Client: The target is probable small nuclear ribonucleoprotein G: MTFGKQADPDLTKLLDKKLAIKLNGNRTVHGILRGFDTFMNIALKDTVEVVSPTEKYEIGMVIIRGNSILLMEPLESMAYVPKTE

The starting nanobody is: QVKLQESGGGLVQPGESLTLSCAVSVRILSLVVVGWYRQAPGKQREMVASIFNTGGTNYLDSVKGRFTVSRDNTKNTVKLQMNSLKPEDTAIYYCNADRAEGRSSYEYWGQGTQVTVSS

Consultant: Every structure and outcome here comes from computational prediction, with nothing measured at the bench.

Client: Numbering sequentially along each chain, what does F52R in the binder's CDR2 do?

Consultant: Predicted affinity is far lower. Phe52 rests on a largely nonpolar target patch that includes Phe36, Ile42, Ala43 and Ile63. The mutant has no reliable binding pose, perhaps because burying arginine's charge there is costly. The starting design remains the baseline.

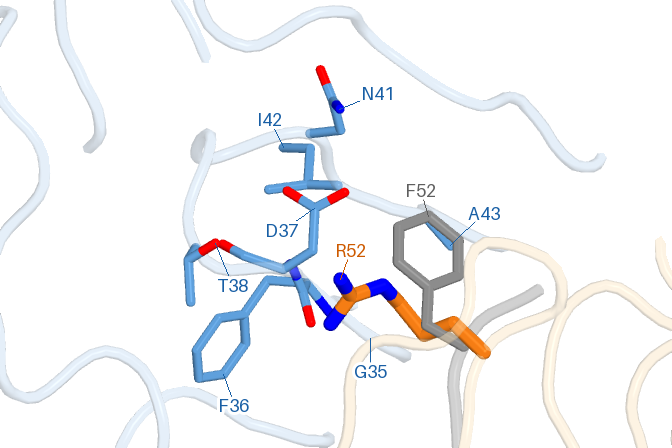
F52R overlaid on the earlier pose near target Phe36, Asp37 and Ile42, with the old side chain gray, the new one orange and target residues blue. In every panel, a dashed line is a polar contact in that particular model; the discussion ignores those that don't recur across predictions.

Client: And F52M at the same position?

Consultant: This is expected to enhance affinity, and it becomes the baseline. Met52 lies against target Phe36, Asp37 and Asn41, a smaller footprint than the ring's, and binder Tyr37 and Thr54 lose their hydrogen bonds to the target. A flexible nonpolar chain may fit more comfortably, but the contacts alone do not explain the gain.

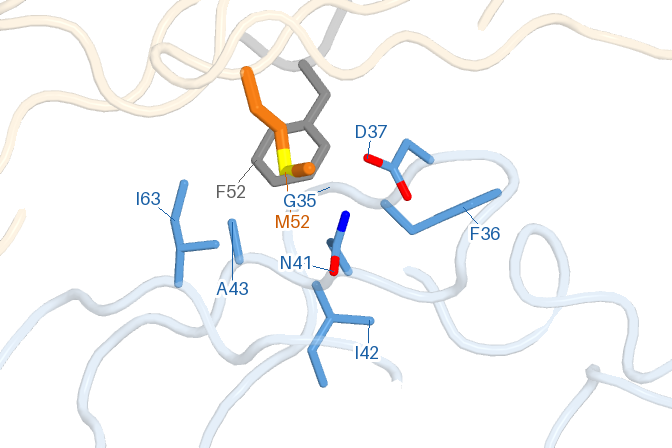
F52M beside target Phe36, Asp37, Asn41 and Ile63.

Client: What about A100S in CDR3?

Consultant: Predicted affinity is essentially unchanged, so Ala100 stays. Either small side chain only grazes target Met61. Binder Ser105 gains a hydrogen bond to target Asp46, with no evident benefit.

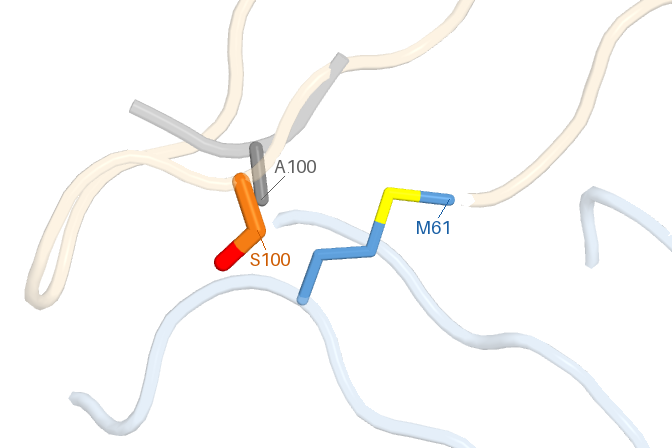
A100S beside target Met61.

Client: How do S50Y and T57K fare together in CDR2?

Consultant: They are expected to reduce affinity, and neither is kept. Ser50 only brushes target Phe36, whereas Tyr50 hydrogen-bonds to its backbone and reaches target Leu15 and Gly35. Position 57 stays peripheral. However, binder Met52 loses contact with target Asp37 and Asn41, so the new bulk may disturb neighboring packing. Neither substitution can be singled out.

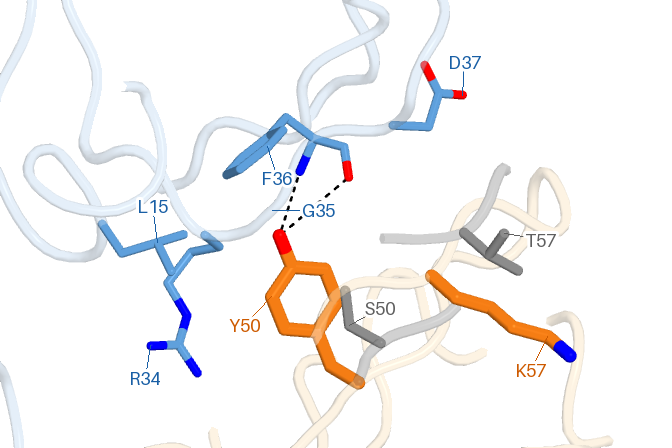
S50Y and T57K near target Leu15, Gly35 and Phe36.

Client: And N96W with D98Y in CDR3?

Consultant: Predicted affinity is much lower, so the baseline stands. Binder Asn96 hydrogen-bonds to target Arg34, while Asp98 forms a salt bridge with that arginine and touches target Met61. The mutant cannot be placed with confidence. Large aromatics probably crowd the site and deprive Arg34 of its polar partners.

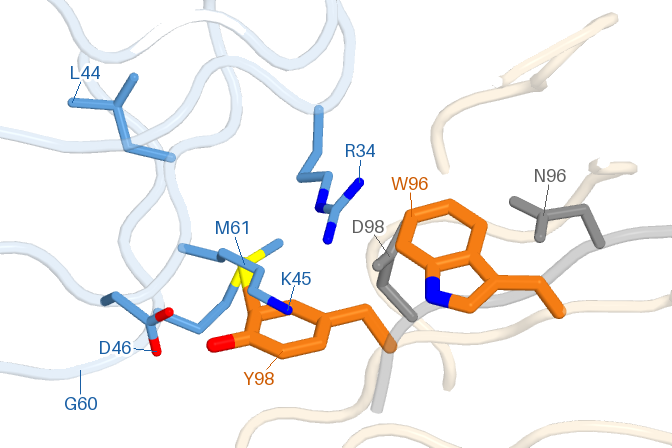
N96W and D98Y near target Arg34, Lys45 and Met61.

Client: Suppose M52Y in CDR2 comes with E107W in CDR3?

Consultant: That is expected to reduce affinity sharply, and both are dropped. The baseline has Met52 on the target's Phe36 patch and Glu107 paired with target Arg34, whereas the mutant's pose is uncertain. A rigid, polar-tipped ring at 52, the missing charge at 107, or both could be responsible.

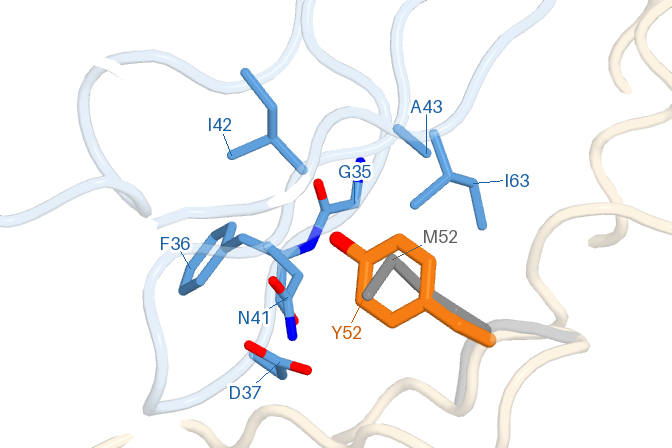
M52Y overlaid on the earlier pose near target Phe36, Asn41 and Ile63.

Client: What happens with V33I in CDR1?

Consultant: Predicted affinity is lower, so Val33 stays. Valine touches target Arg34 and Gly35, but isoleucine keeps only Arg34. Although binder Tyr37 regains a hydrogen bond to that arginine, the extra carbon may fit poorly so close to the target strand.

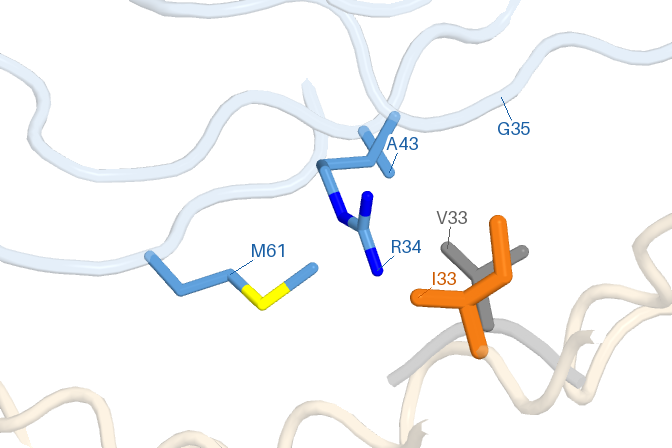
V33I beside target Arg34 and Gly35.

Client: How about S50T plus N58D in CDR2?

Consultant: This mutant has far lower predicted affinity and is set aside. In the baseline, Asn58 leans on target Phe36 and Ser50 skims it. No dependable pose emerges afterward. A new negative charge near target Asp37 could be unfavorable, though threonine's branching may also matter.

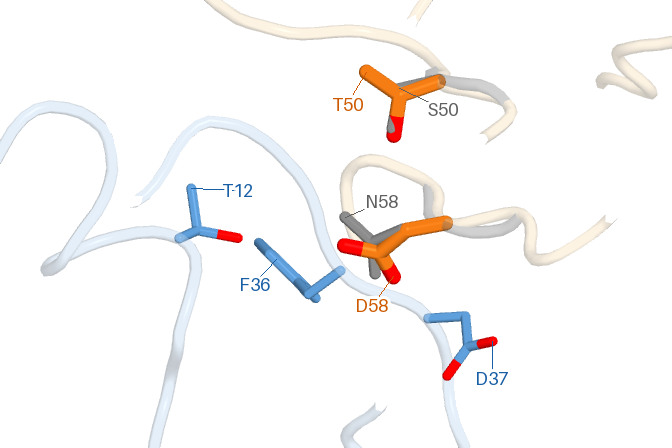
S50T and N58D overlaid on the earlier pose near target Thr12, Phe36 and Asp37.

Client: And S105R in CDR3?

Consultant: A large reduction in affinity is expected, so Ser105 remains. Serine sits against target Met61, while the arginine mutant has no trustworthy pose. A long cation may be too big here, or be repelled by target Lys45.

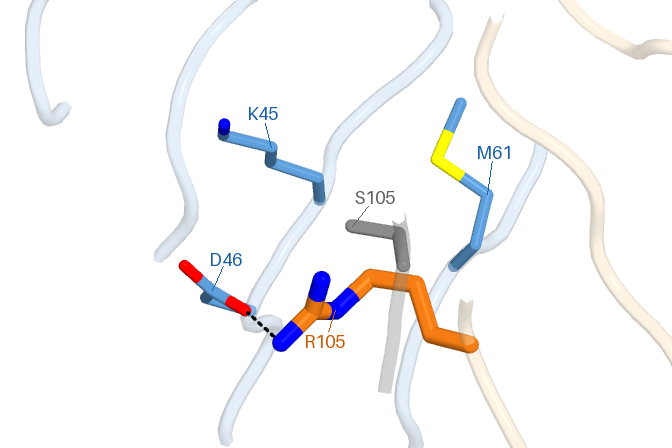
S105R near target Lys45, Asp46 and Met61.

Client: What comes of L29S in CDR1 with N58S in CDR2?

Consultant: Predicted affinity is higher, and both join the baseline. Ser58 keeps asparagine's contact with target Phe36 and adds a hydrogen bond to its backbone, while binder Met52 gains target Gly35. Position 29 has no persistent target contact before or after. That suggests the short hydroxyl side chain at 58 matters more, though this pair cannot establish it.

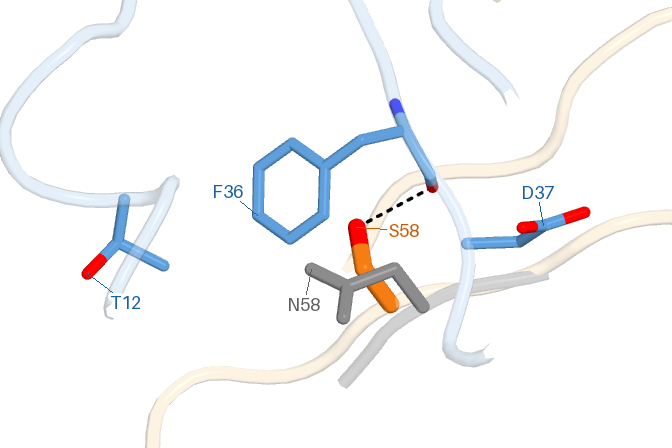
N58S beside target Thr12, Phe36 and Asp37.

Client: What does T54I do in CDR2?

Consultant: It is expected to enhance affinity and is carried forward. Thr54 hardly reaches target Ile63, whereas Ile54 settles against both Ile63 and Asn41. The larger nonpolar side chain plausibly extends the hydrophobic contact around binder Met52.

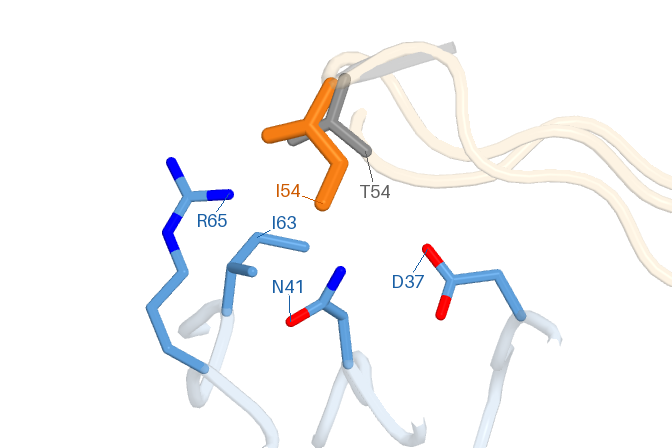
T54I beside target Asn41 and Ile63.

Client: And M52T in CDR2 with R103T in CDR3?

Consultant: Predicted affinity is lower, and the baseline holds. By now Met52 spans target Gly35 to Asp37, Asn41 to Ala43, and Ile63. Thr52 merely brushes Phe36 and Ile63, and binder Ile54 loses Ile63 too. Position 103 stays marginal near target Glu58 and Gly60, so lost packing at 52 is the likelier cause, though it is not isolated.

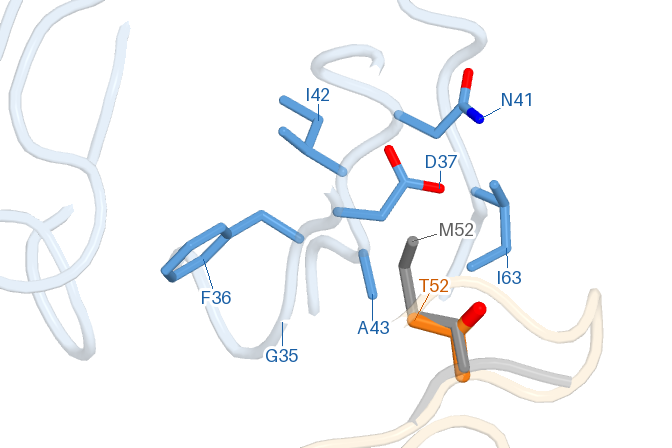
M52T near target Phe36, Ala43 and Ile63.

Client: What if S58N restores the original asparagine?

Consultant: That is expected to reduce affinity, so Ser58 stays. Here both residues touch target Phe36 and hydrogen-bond to its backbone, so the bond alone cannot explain serine's advantage. With asparagine, binder Val33 loses target Gly35 and binder Met52 loses target Ile42. The smaller residue may let the surrounding interface sit closer.

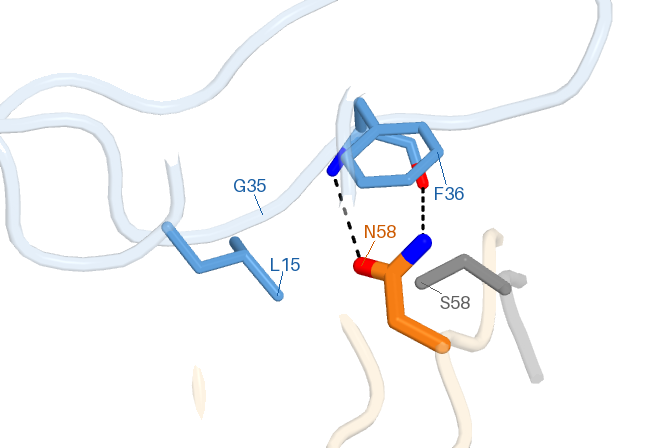
S58N beside target Leu15, Gly35 and Phe36.

Client: How does I54V in CDR2 compare?

Consultant: Its predicted affinity is lower, and Ile54 is retained. Valine still meets target Ile63 but no longer reaches Asn41. Since the similarly sized threonine also trails isoleucine, reach seems to matter along with nonpolar character.

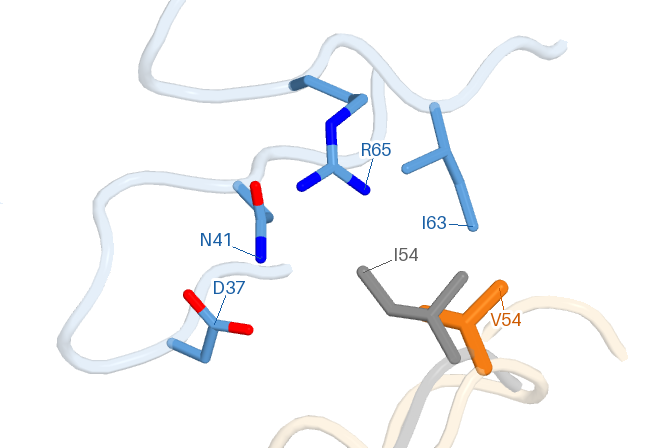
I54V beside target Asn41 and Ile63.

Client: And Y106G in CDR3?

Consultant: Little change in affinity is expected, and the baseline keeps Tyr106. Glycine gives up the ring's contact with Glu85 at the target's end, while binder Arg103 gains a backbone-to-backbone hydrogen bond with target Gly60. Either the ring contributes little or the changes offset each other.

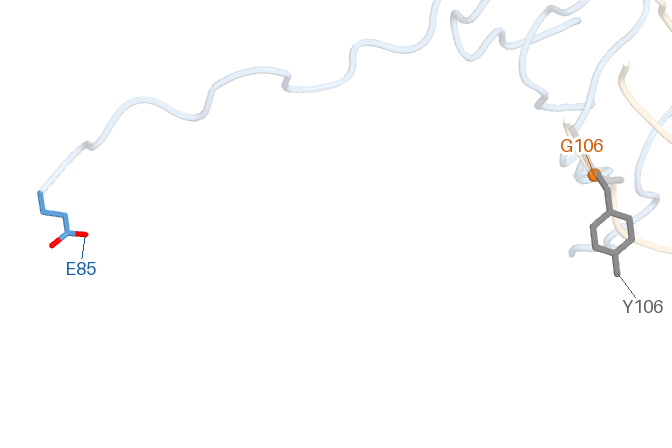
Y106G beside target Glu85.

Client: What about V32I in CDR1 with S58L in CDR2?

Consultant: Predicted affinity is far lower, so neither is adopted. Ile32 touches target Met61 and Ile63 just as valine does. Leu58 still meets target Phe36 but loses the backbone hydrogen bond. Binder Met47 also loses target Leu15, and binder Met52 loses target Gly35 and Ala43. Bulk at 58 may pry the surfaces apart, although V32I could contribute.

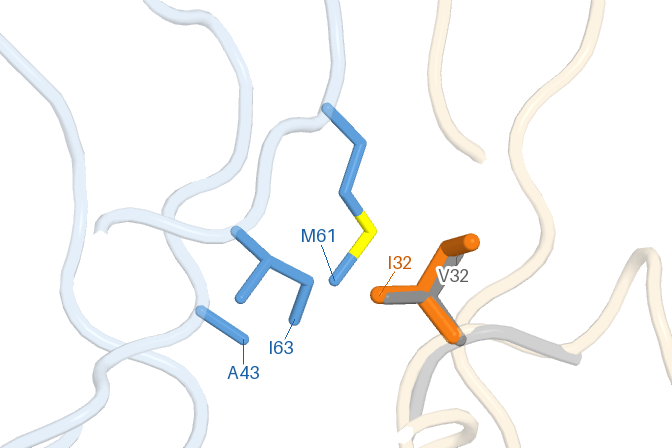
V32I near target Ala43, Met61 and Ile63.

Client: How does V33S in CDR1 turn out?

Consultant: It is expected to reduce affinity greatly, so valine stays. Ser33 loses target Gly35 and scarcely reaches Arg34, and binder Asp61 ends up near the like-charged target Asp10. Together with V33I, this suggests a snug site suited to a small nonpolar side chain.

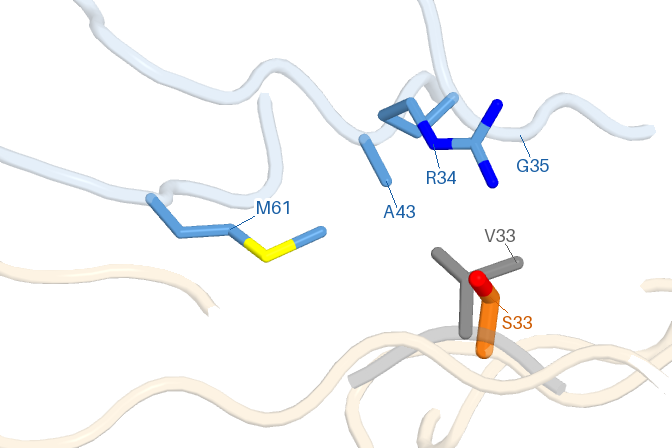
V33S beside target Arg34 and Gly35.

Client: And E107D in CDR3?

Consultant: Predicted affinity is about the same, and Glu107 remains. Glutamate forms salt bridges with target Arg34 and Lys45, while the shorter aspartate keeps only Lys45. Binder Arg103 gains a backbone hydrogen bond to target Gly60, which may compensate, or simply retaining the negative charge may suffice.

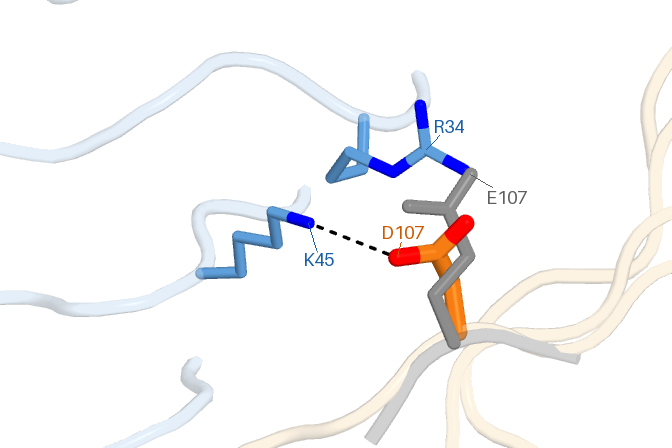
E107D beside target Arg34 and Lys45.

Client: Which design is best overall?

Consultant: The one carrying L29S, F52M, T54I and N58S, with a confidently modelled interface and far higher predicted affinity than the start: QVKLQESGGGLVQPGESLTLSCAVSVRISSLVVVGWYRQAPGKQREMVASIMNIGGTSYLDSVKGRFTVSRDNTKNTVKLQMNSLKPEDTAIYYCNADRAEGRSSYEYWGQGTQVTVSS

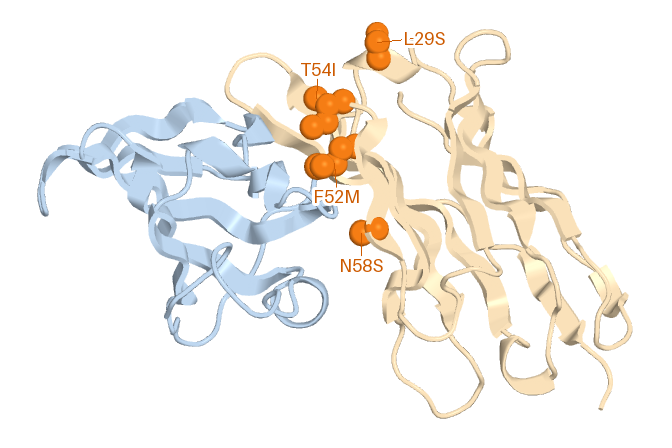
The final complex, with the target pale blue, the binder pale orange and side chains that differ from the start as orange spheres.

Client: So what does this target want from a binder?

Consultant: The predictions favor well-fitted nonpolar side chains against its strands. In CDR2, that means flexible methionine at 52 over the target's Phe36 patch, and isoleucine at 54 reaching target Asn41 and Ile63. Beside them, a small serine at 58 bonds to the Phe36 backbone. In CDR1, valine at 33 suits target Arg34 and Gly35, while binder Val32 covers target Met61 and Ile63.

In CDR3, they favor keeping polar partners for target Arg34 and Lys45: the binder's Asn96, Asp98 and either acid at 107. Positions 100 and 106 appear more tolerant. The predictions argue against arginine at 52 or 105, a shorter side chain at 54, and either isoleucine or serine at 33. Aromatics replacing those polar partners, and leucine or aspartate at 58, also look unfavorable, though that evidence comes only from paired substitutions.